# Nanobody substitutions against a RelE/ParE family toxin

The target was a type II toxin-antitoxin system RelE/ParE family toxin from Chromatiaceae.

Target sequence: MRDLKKIRDRAVLAAVKLVLEQLETADTLEAIPELRKLAGASGFYRIKVGDYRIGLSISDGVLECVRCLHRRDIYKRFP

Starting nanobody, numbered sequentially along the chain: QVQLVESGGGLVQAGDSLRLSCAASGRGLISYAIGWFRQALGKEREFVAVIRWSGGSTYYTDSVKGRFTISRDNAKNTVYLQMNSLKPEDTAVYYCARTLMMFSGLTPDPADYWYWGQGTQVTVSS

Predicted starting complex, target first:
């Protein structure tokens, strides 16, 4: 949760929370809007939320949120 | 929506055992952690134990290691806290809590838990 504590824009935090809640209800990866595979990193994905990105990993069919960073930082620091 | 329902609390004597249950709604596509916290009268809520849903790794506060065991039943979407060798200082309201999604590591920080149950009272008399 450290990454989320650094986000001061309340609208961004609310949007991130909604996306995480949508992940709760998704039945398949195809049902997750805005999910994109991270280039050059098998098993890693990101979701855009405004200027922020949620970085995810998947193994054995299970998603894990790893980072939530500004777009200028995510591709340097994730995976 | 995620709902957590605790059960299994009660009044027991020192040395007894209790098993708490936390029935969680939700699905298995995402990784999260479910933990137990407790709050004694007049004290801050404190971490007890946590289990990662995927892979089943666990972490315990020092005062319960060797006495308490956290476990899960994926088919029932339920987490258990087996409490053995109970002591009067274990008296508290016990809360089940769940992260929204699992970020790296098992976490004892209550701020990382977004969903909380209503609590179940455990009272241990001497």
């Amino acid at each position: 949760m450290r990454d989320l504590k650094k986000i001061r824009d309340r609208a961004v935090l609310a949007a991130v929370k909604l996306v995480l809640e949508q992940l709760e209800t998704a039945d398949t990866l195809e049902a997750i809007p805005e999910l994109r595979k991270l280039a050059g990193a098998s098993g890693f994905y990101r979701i855009k939320v405004g200027d922020y990105r949620i970085g995810l990993s998947i193994s054995d069919g299970v998603l894990e949120c790893v980072r939530c960073l500004h777009r200028r930082d995510i591709y340097k620091r994730f995976p | 929506q995620v709902q957590l329902v605790e059960s299994g609390g009660g009044l027991v004597q020192a040395g007894d055992s209790l098993r708490l249950s936390c029935a969680a709604s939700g699905r298995g596509l995402i990784s999260y952690a479910i933990g137990w916290f407790r709050q004694a009268l007049g004290k801050e809520r404190e971490f007890v134990a946590v289990i990662r849903w995927s892979g089943g790794s666990t972490y315990y506060t020092d005062s319960v290691k060797g006495r308490f065991t956290i476990s899960r039943d994926n088919a029932k979407n339920t987490v258990y806290l087996q409490m053995n060798s109970l002591k009067p200082e274990d008296t508290a309201v016990y809360y089940c809590a769940r992260t929204l999604m699992m970020f790296s590591g098992l976490t004892p920080d209550p701020a990382d838990y977004w969903y909380w149950g209503q609590g179940t009272q455990v009272t241990v008399s001497s």

All structures and effects described here were computed, with each outcome reflecting a predicted interface rather than a measurement.

## L29I+S31N

L29I+S31N, both in CDR1, was predicted to improve binding and became the parent. Ile29 kept the backbone hydrogen bond to target Leu63, while its packing slid from target residues 26–28 to 27–29. Asn31 retained serine's backbone bond to Leu63, reached target Val62 and added a hydrogen bond to Glu64. Binder Ser54 also met Val62. The amide's extra reach may have helped, but neither substitution was tested alone.

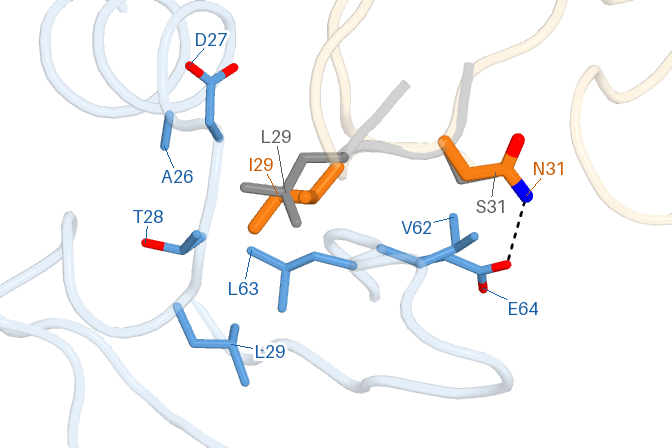
L29I+S31N beside target residues 26–29 and 62–64, with old side chains gray, new ones orange and the target blue. These views use one predicted model apiece and draw its polar contacts as dashes; some don't hold up in repeat predictions, and the text doesn't count them.

## S104V+D112E

With S104V+D112E in CDR3, computed binding was essentially unchanged, and the parent stayed. Val104 packed against target Glu64, where serine had made no steady contact. The longer Glu112 still touched target Met1 but lost aspartate's hydrogen bond to its backbone and the salt bridge to target Lys5. Binder Asp109 lost its Lys5 bridge too, so those bridges seemed dispensable or compensated here.

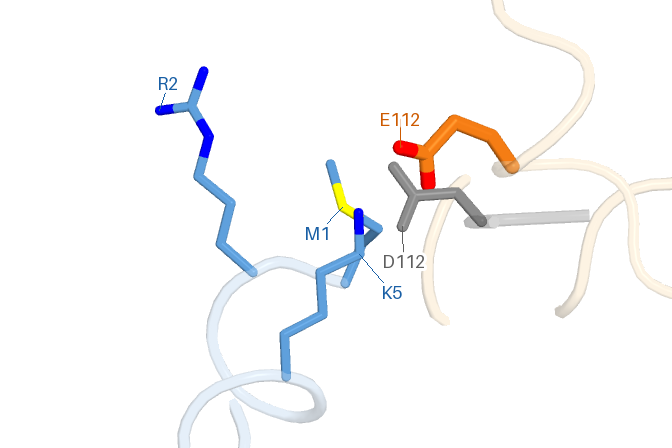
D112E near target Met1, Arg2 and Lys5.

## I29N

The modelled interface deteriorated with I29N, which was dropped. Ile29 had rested against target Asp27, Thr28 and Leu29, whereas the asparagine candidate could not be placed reliably. A polar amide was probably a poor replacement for that aliphatic packing.

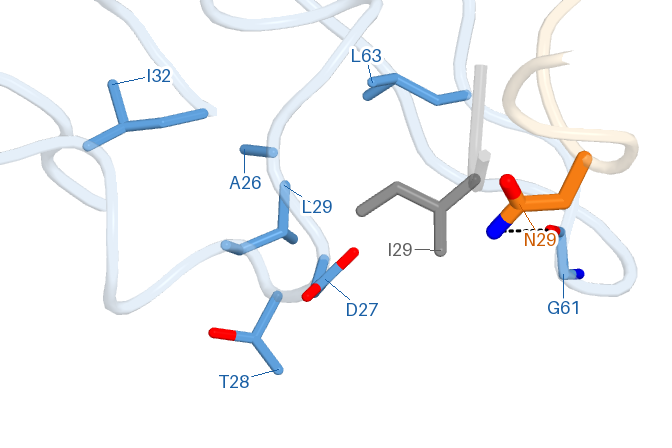
I29N with target residues 26–29, Ile32, Gly61 and Leu63.

## R98T+F103V

R98T+F103V came out far behind in the prediction and was discarded. In the parent's CDR3, Arg98 formed a salt bridge with target Glu24, and Phe103 made a backbone hydrogen bond with target Cys65. No dependable pose remained. Threonine could not supply the charge, and β-branched valine may have disturbed the loop, but their shares could not be separated.

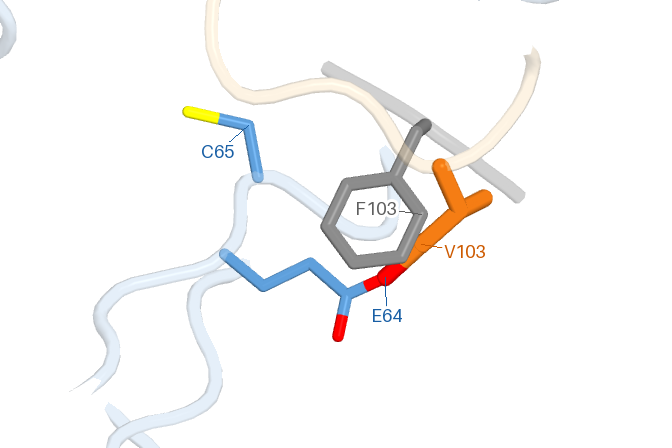
F103V beside target Glu64 and Cys65.

## I29F+L100H

Computed binding went down with I29F+L100H, so the parent was retained. Ile29 had packed along target residues 27–29, and Leu100 in CDR3 against the target's helical Leu20. The candidate's placement was uncertain. Either a bulky ring at 29 or a polar imidazole facing leucine could have been responsible.

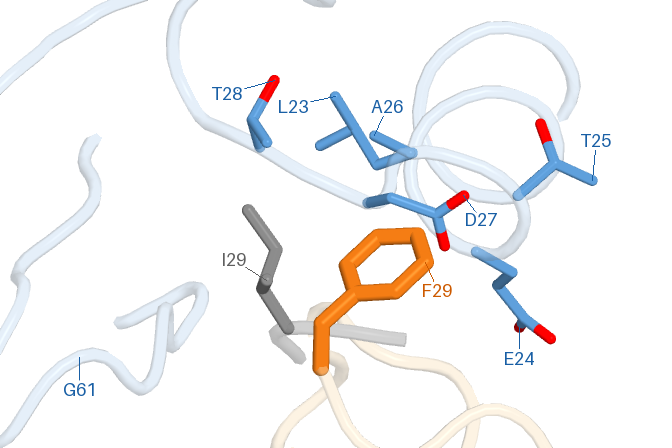
I29F laid onto the parent's pose, near target residues 23–28 and Gly61.

## I30H

I30H was predicted to impair binding and was not kept. Ile30 in CDR1 had lain against target Leu23 and Glu24, at the end of a helix. Histidine gave no trustworthy pose, perhaps because a flat, polar ring fitted that surface less well than a branched hydrocarbon.

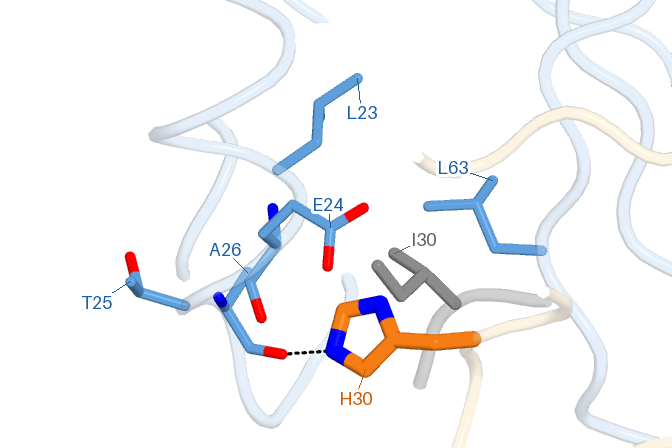
I30H with target residues 23–26 and Leu63.

## I30G

I30G fell behind the parent in the prediction and was set aside. Glycine removed the side chain that had met target Leu23 and Glu24, and the binding mode became uncertain. Together with the histidine result, this suggested that the pose relied on nonpolar packing at position 30.

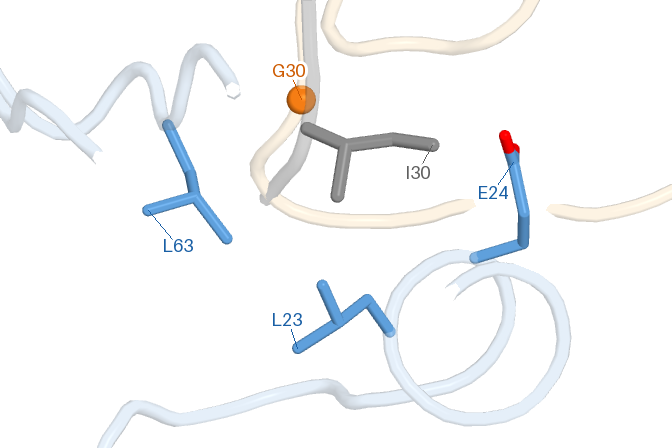
I30G near target Leu23, Glu24 and Leu63.

## R98T+D109S

The modelled interface deteriorated sharply with R98T+D109S, and the parent stood. This removed the charges that paired binder Arg98 with target Glu24 and binder Asp109 with target Lys5, leaving no reliable pose. Both candidates carrying R98T had suffered large predicted losses, which cast suspicion on it without isolating it.

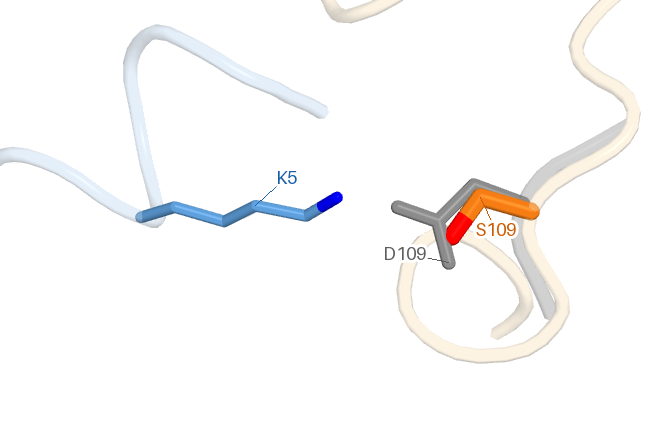
D109S laid onto the parent's pose, beside target Lys5.

## F103M+W114K

F103M+W114K came out level in the prediction and was not adopted. Met103 kept the backbone bond to target Cys65 and added packing there. Further along CDR3, Trp114 had packed against target Lys17, while Lys114 instead formed a salt bridge with target Glu21. Binder Leu100 picked up contact with Lys17, so the gains and losses may have balanced.

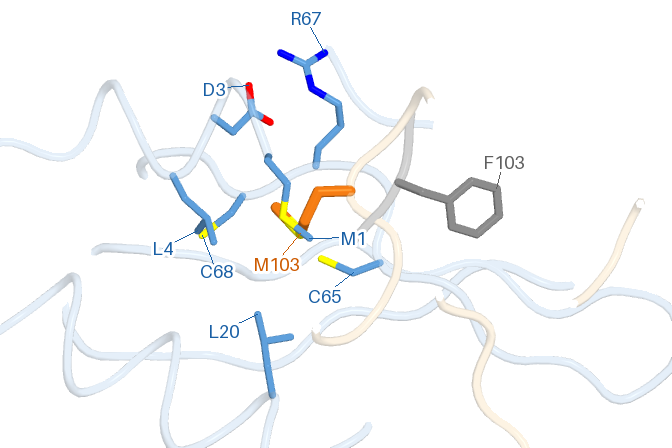
F103M among target Met1, Asp3, Leu4, Leu20, Cys65, Arg67 and Cys68.

## G28Y+F103W

Computed binding dropped with G28Y+F103W, and neither substitution was carried forward. Gly28 in CDR1 had grazed target Glu24, Ala26 and Asp27, but tyrosine found no stable partner. Trp103 spread across target Met1, Leu4 and residues 65–68 while losing the backbone bond to Cys65. The broader packing may not have repaid that loss, or Tyr28 may have strained its loop.

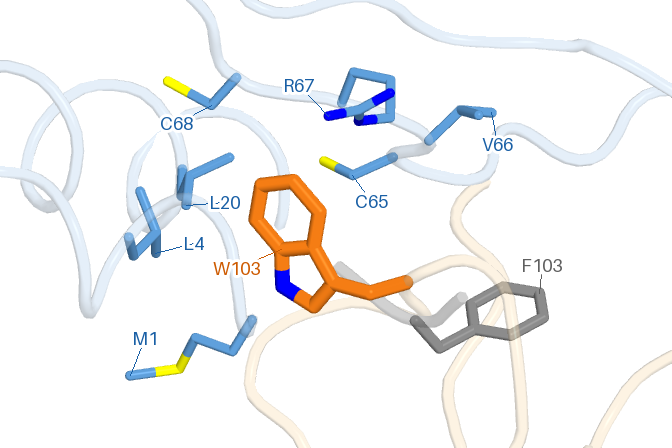
F103W against target Met1, Leu4, Leu20 and residues 65–68.

## N31L

N31L was predicted to impair binding severely and was dropped. Asn31 had lain along the target's Val62–Glu64 strand, hydrogen bonding to the Leu63 backbone and to Glu64. With leucine, the complex could not be modelled with confidence. Leucine is similar in size but has no polar side-chain group, and since serine had also supported a pose, polarity probably mattered here.

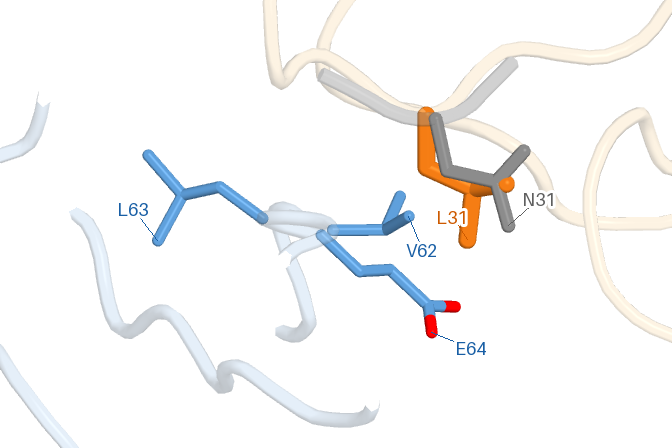
N31L beside target Val62, Leu63 and Glu64.

## S104V

On its own, S104V left computed binding about where it was, and the parent was kept. Ser104 had lacked a steady partner, and valine only brushed target Cys65. This result implied that D112E had also been roughly neutral in the earlier pair.

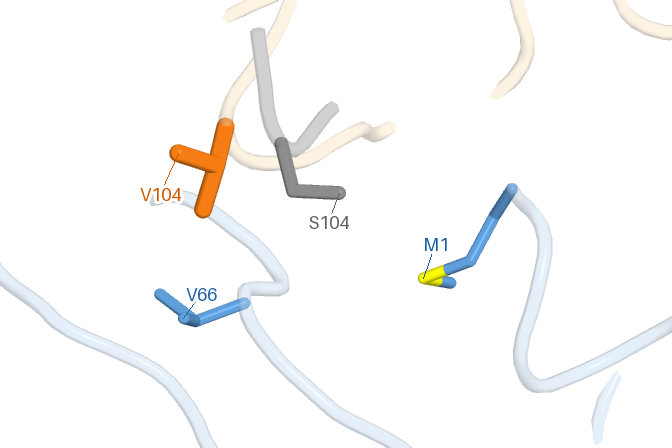
S104V near target Met1 and Val66.

## I29G+M101P

The modelled interface improved with I29G+M101P, which became the parent, and the pose shifted. Gly29 gave up isoleucine's packing and its backbone bond to target Leu63, using its backbone to hydrogen bond with target Glu24 instead. Met101 in CDR3 had reached target Leu23, Leu56 and residues 63–65, whereas Pro101 sat on the helix at Leu20, Glu21 and Glu24.

The neighbours adjusted as well. Binder Met102 gained target Glu24 and Leu63, and binder Ile30 left Glu24. Asn31 lost its packing against target Glu64 and traded its backbone-to-backbone bond with Leu63 for a side-chain bond to that backbone. A more flexible CDR1 and a stiffer CDR3 may have allowed this seating together, though neither substitution could be credited alone.

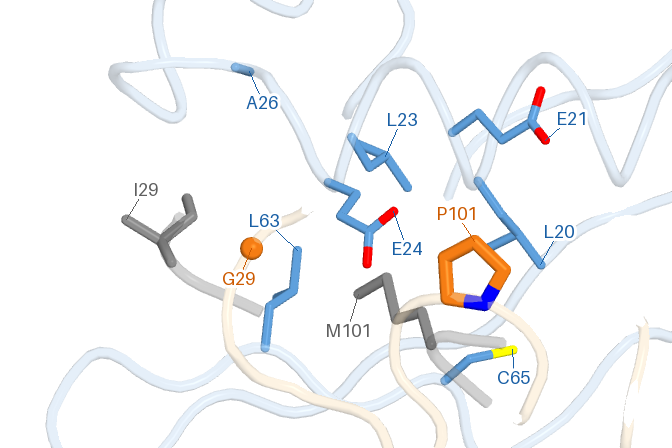
I29G+M101P with target Leu20, Glu21, Leu23, Glu24, Ala26, Leu63 and Cys65.

## M102S+T107V

M102S+T107V sent computed binding steeply down and was discarded. Met102 had spanned target Glu24 and the Leu63–Cys65 strand, with a backbone bond to Cys65, while Thr107, also in CDR3, had no lasting contact. The candidate had no credible pose. Losing methionine's long hydrophobic side chain was the likelier cause, although an effect of Val107 on the loop could not be excluded.

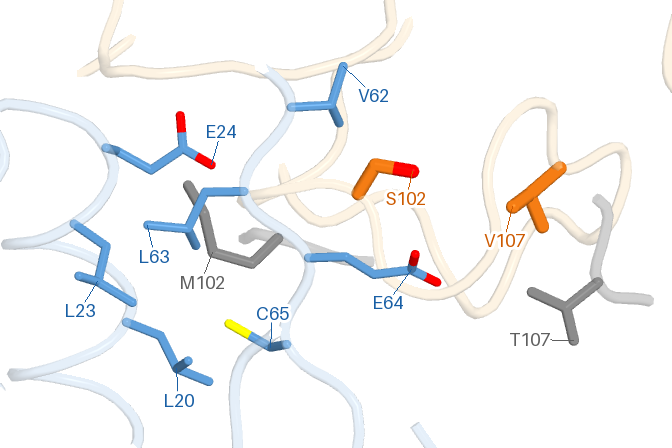
M102S+T107V with target Leu20, Leu23, Glu24 and residues 62–65.

## Y115G

Y115G finished far behind in the prediction, leaving the parent in place. Tyr115, at the end of CDR3, had packed against target Lys17 and hydrogen bonded to target Glu21, a helical turn away. Glycine could provide neither ring nor hydroxyl and may also have loosened the loop's base. The pose was no longer well defined.

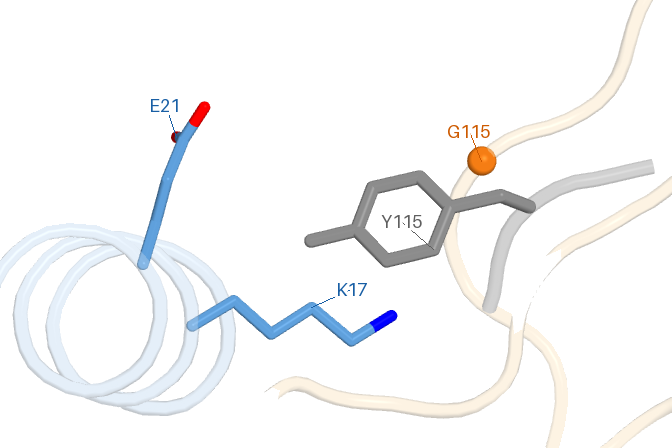
Y115G beside target Lys17 and Glu21.

## D109N

D109N was predicted to impair binding greatly and was not retained. Asp109 had formed a salt bridge with target Lys5, and the asparagine candidate lacked a reliable pose. Because asparagine keeps nearly the same shape, the charge was probably what counted. The contacts did not explain why losing this bridge had been tolerated with S104V+D112E, although that was before the pose shifted.

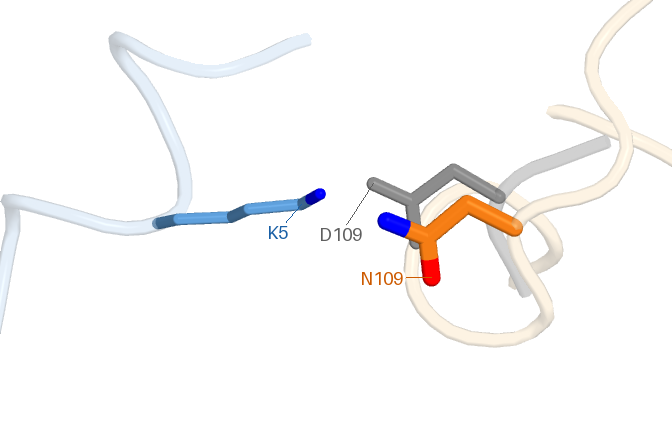
D109N beside target Lys5.

## F103L

Computed binding went up with F103L, and this candidate became the parent. In the shifted pose Phe103 had packed only against target Met1, but leucine also reached Cys65. Binder Leu100 gained target Lys17, and binder Met102 gained target Leu20. The smaller aliphatic side chain apparently let CDR3 settle more closely against the helix.

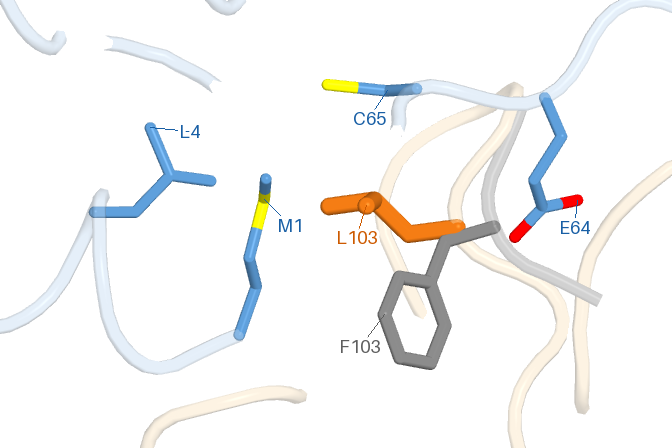
F103L among target Met1, Leu4, Glu64 and Cys65.

## G29L+P101I

The modelled interface deteriorated markedly with G29L+P101I, which was dropped. The pose shifted again, as binder Leu29 exchanged glycine's bond to target Glu24 for its original contacts with target residues 26–28 and Leu63. Ile101 left proline's site on the helix and touched only target Cys65.

Binder Ile30 and Asn31 returned toward their earlier arrangement, while Leu100 lost target Lys17 and Met102 lost target Leu20. The candidate seemed to have recovered the old CDR1 seating without the broad packing that Met101 had once supplied.

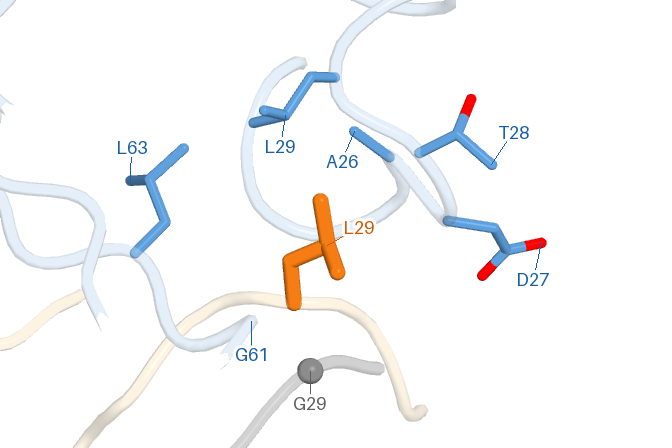
G29L with the parent laid onto the new pose, near target residues 26–29, Gly61 and Leu63.

## The final design and what the target favored

The best design was the F103L candidate, carrying L29G+S31N+M101P+F103L relative to the start. It came out far ahead of the starting nanobody in the prediction, with a confidently modelled interface.

Final sequence: QVQLVESGGGLVQAGDSLRLSCAASGRGGINYAIGWFRQALGKEREFVAVIRWSGGSTYYTDSVKGRFTISRDNAKNTVYLQMNSLKPEDTAVYYCARTLPMLSGLTPDPADYWYWGQGTQVTVSS

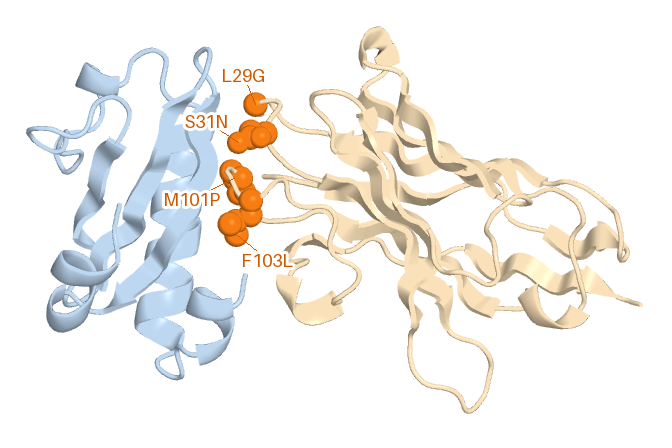
The whole final complex, with the target pale blue, the binder pale orange and side chains differing from the start as orange spheres.

The predictions favored a hydrophobic CDR3 segment covering the target's Lys17–Glu24 helix and Leu63–Cys65 strand. Leu100 and compact Pro101 lay on the helix, long Met102 spanned both elements and bonded to the Cys65 backbone, and medium-sized Leu103 met target Met1 and Cys65. In CDR1, they favored Gly29 in partnership with Pro101, a polar residue at 31 facing target Leu63 and Glu64 and, at least in the earlier pose, isoleucine at 30.

Around this core, the modelled interface used complementary charges: binder Arg27 with target Asp27, Arg98 with Glu24, and Asp109 and Asp112 with Lys5. Binder Tyr115 supplied a ring for target Lys17 and a hydroxyl for Glu21. Positions 104, 112 and 114 appeared more tolerant, though they were varied only before the pose shifted.

The predictions argued against neutralizing Asp109, stripping Tyr115, putting leucine at 31 or replacing the Gly29–Pro101 pair with larger aliphatic residues. On evidence from paired substitutions only, they also discouraged shortening Arg98 or Met102 and adding large aromatics at 28, 29 or 103.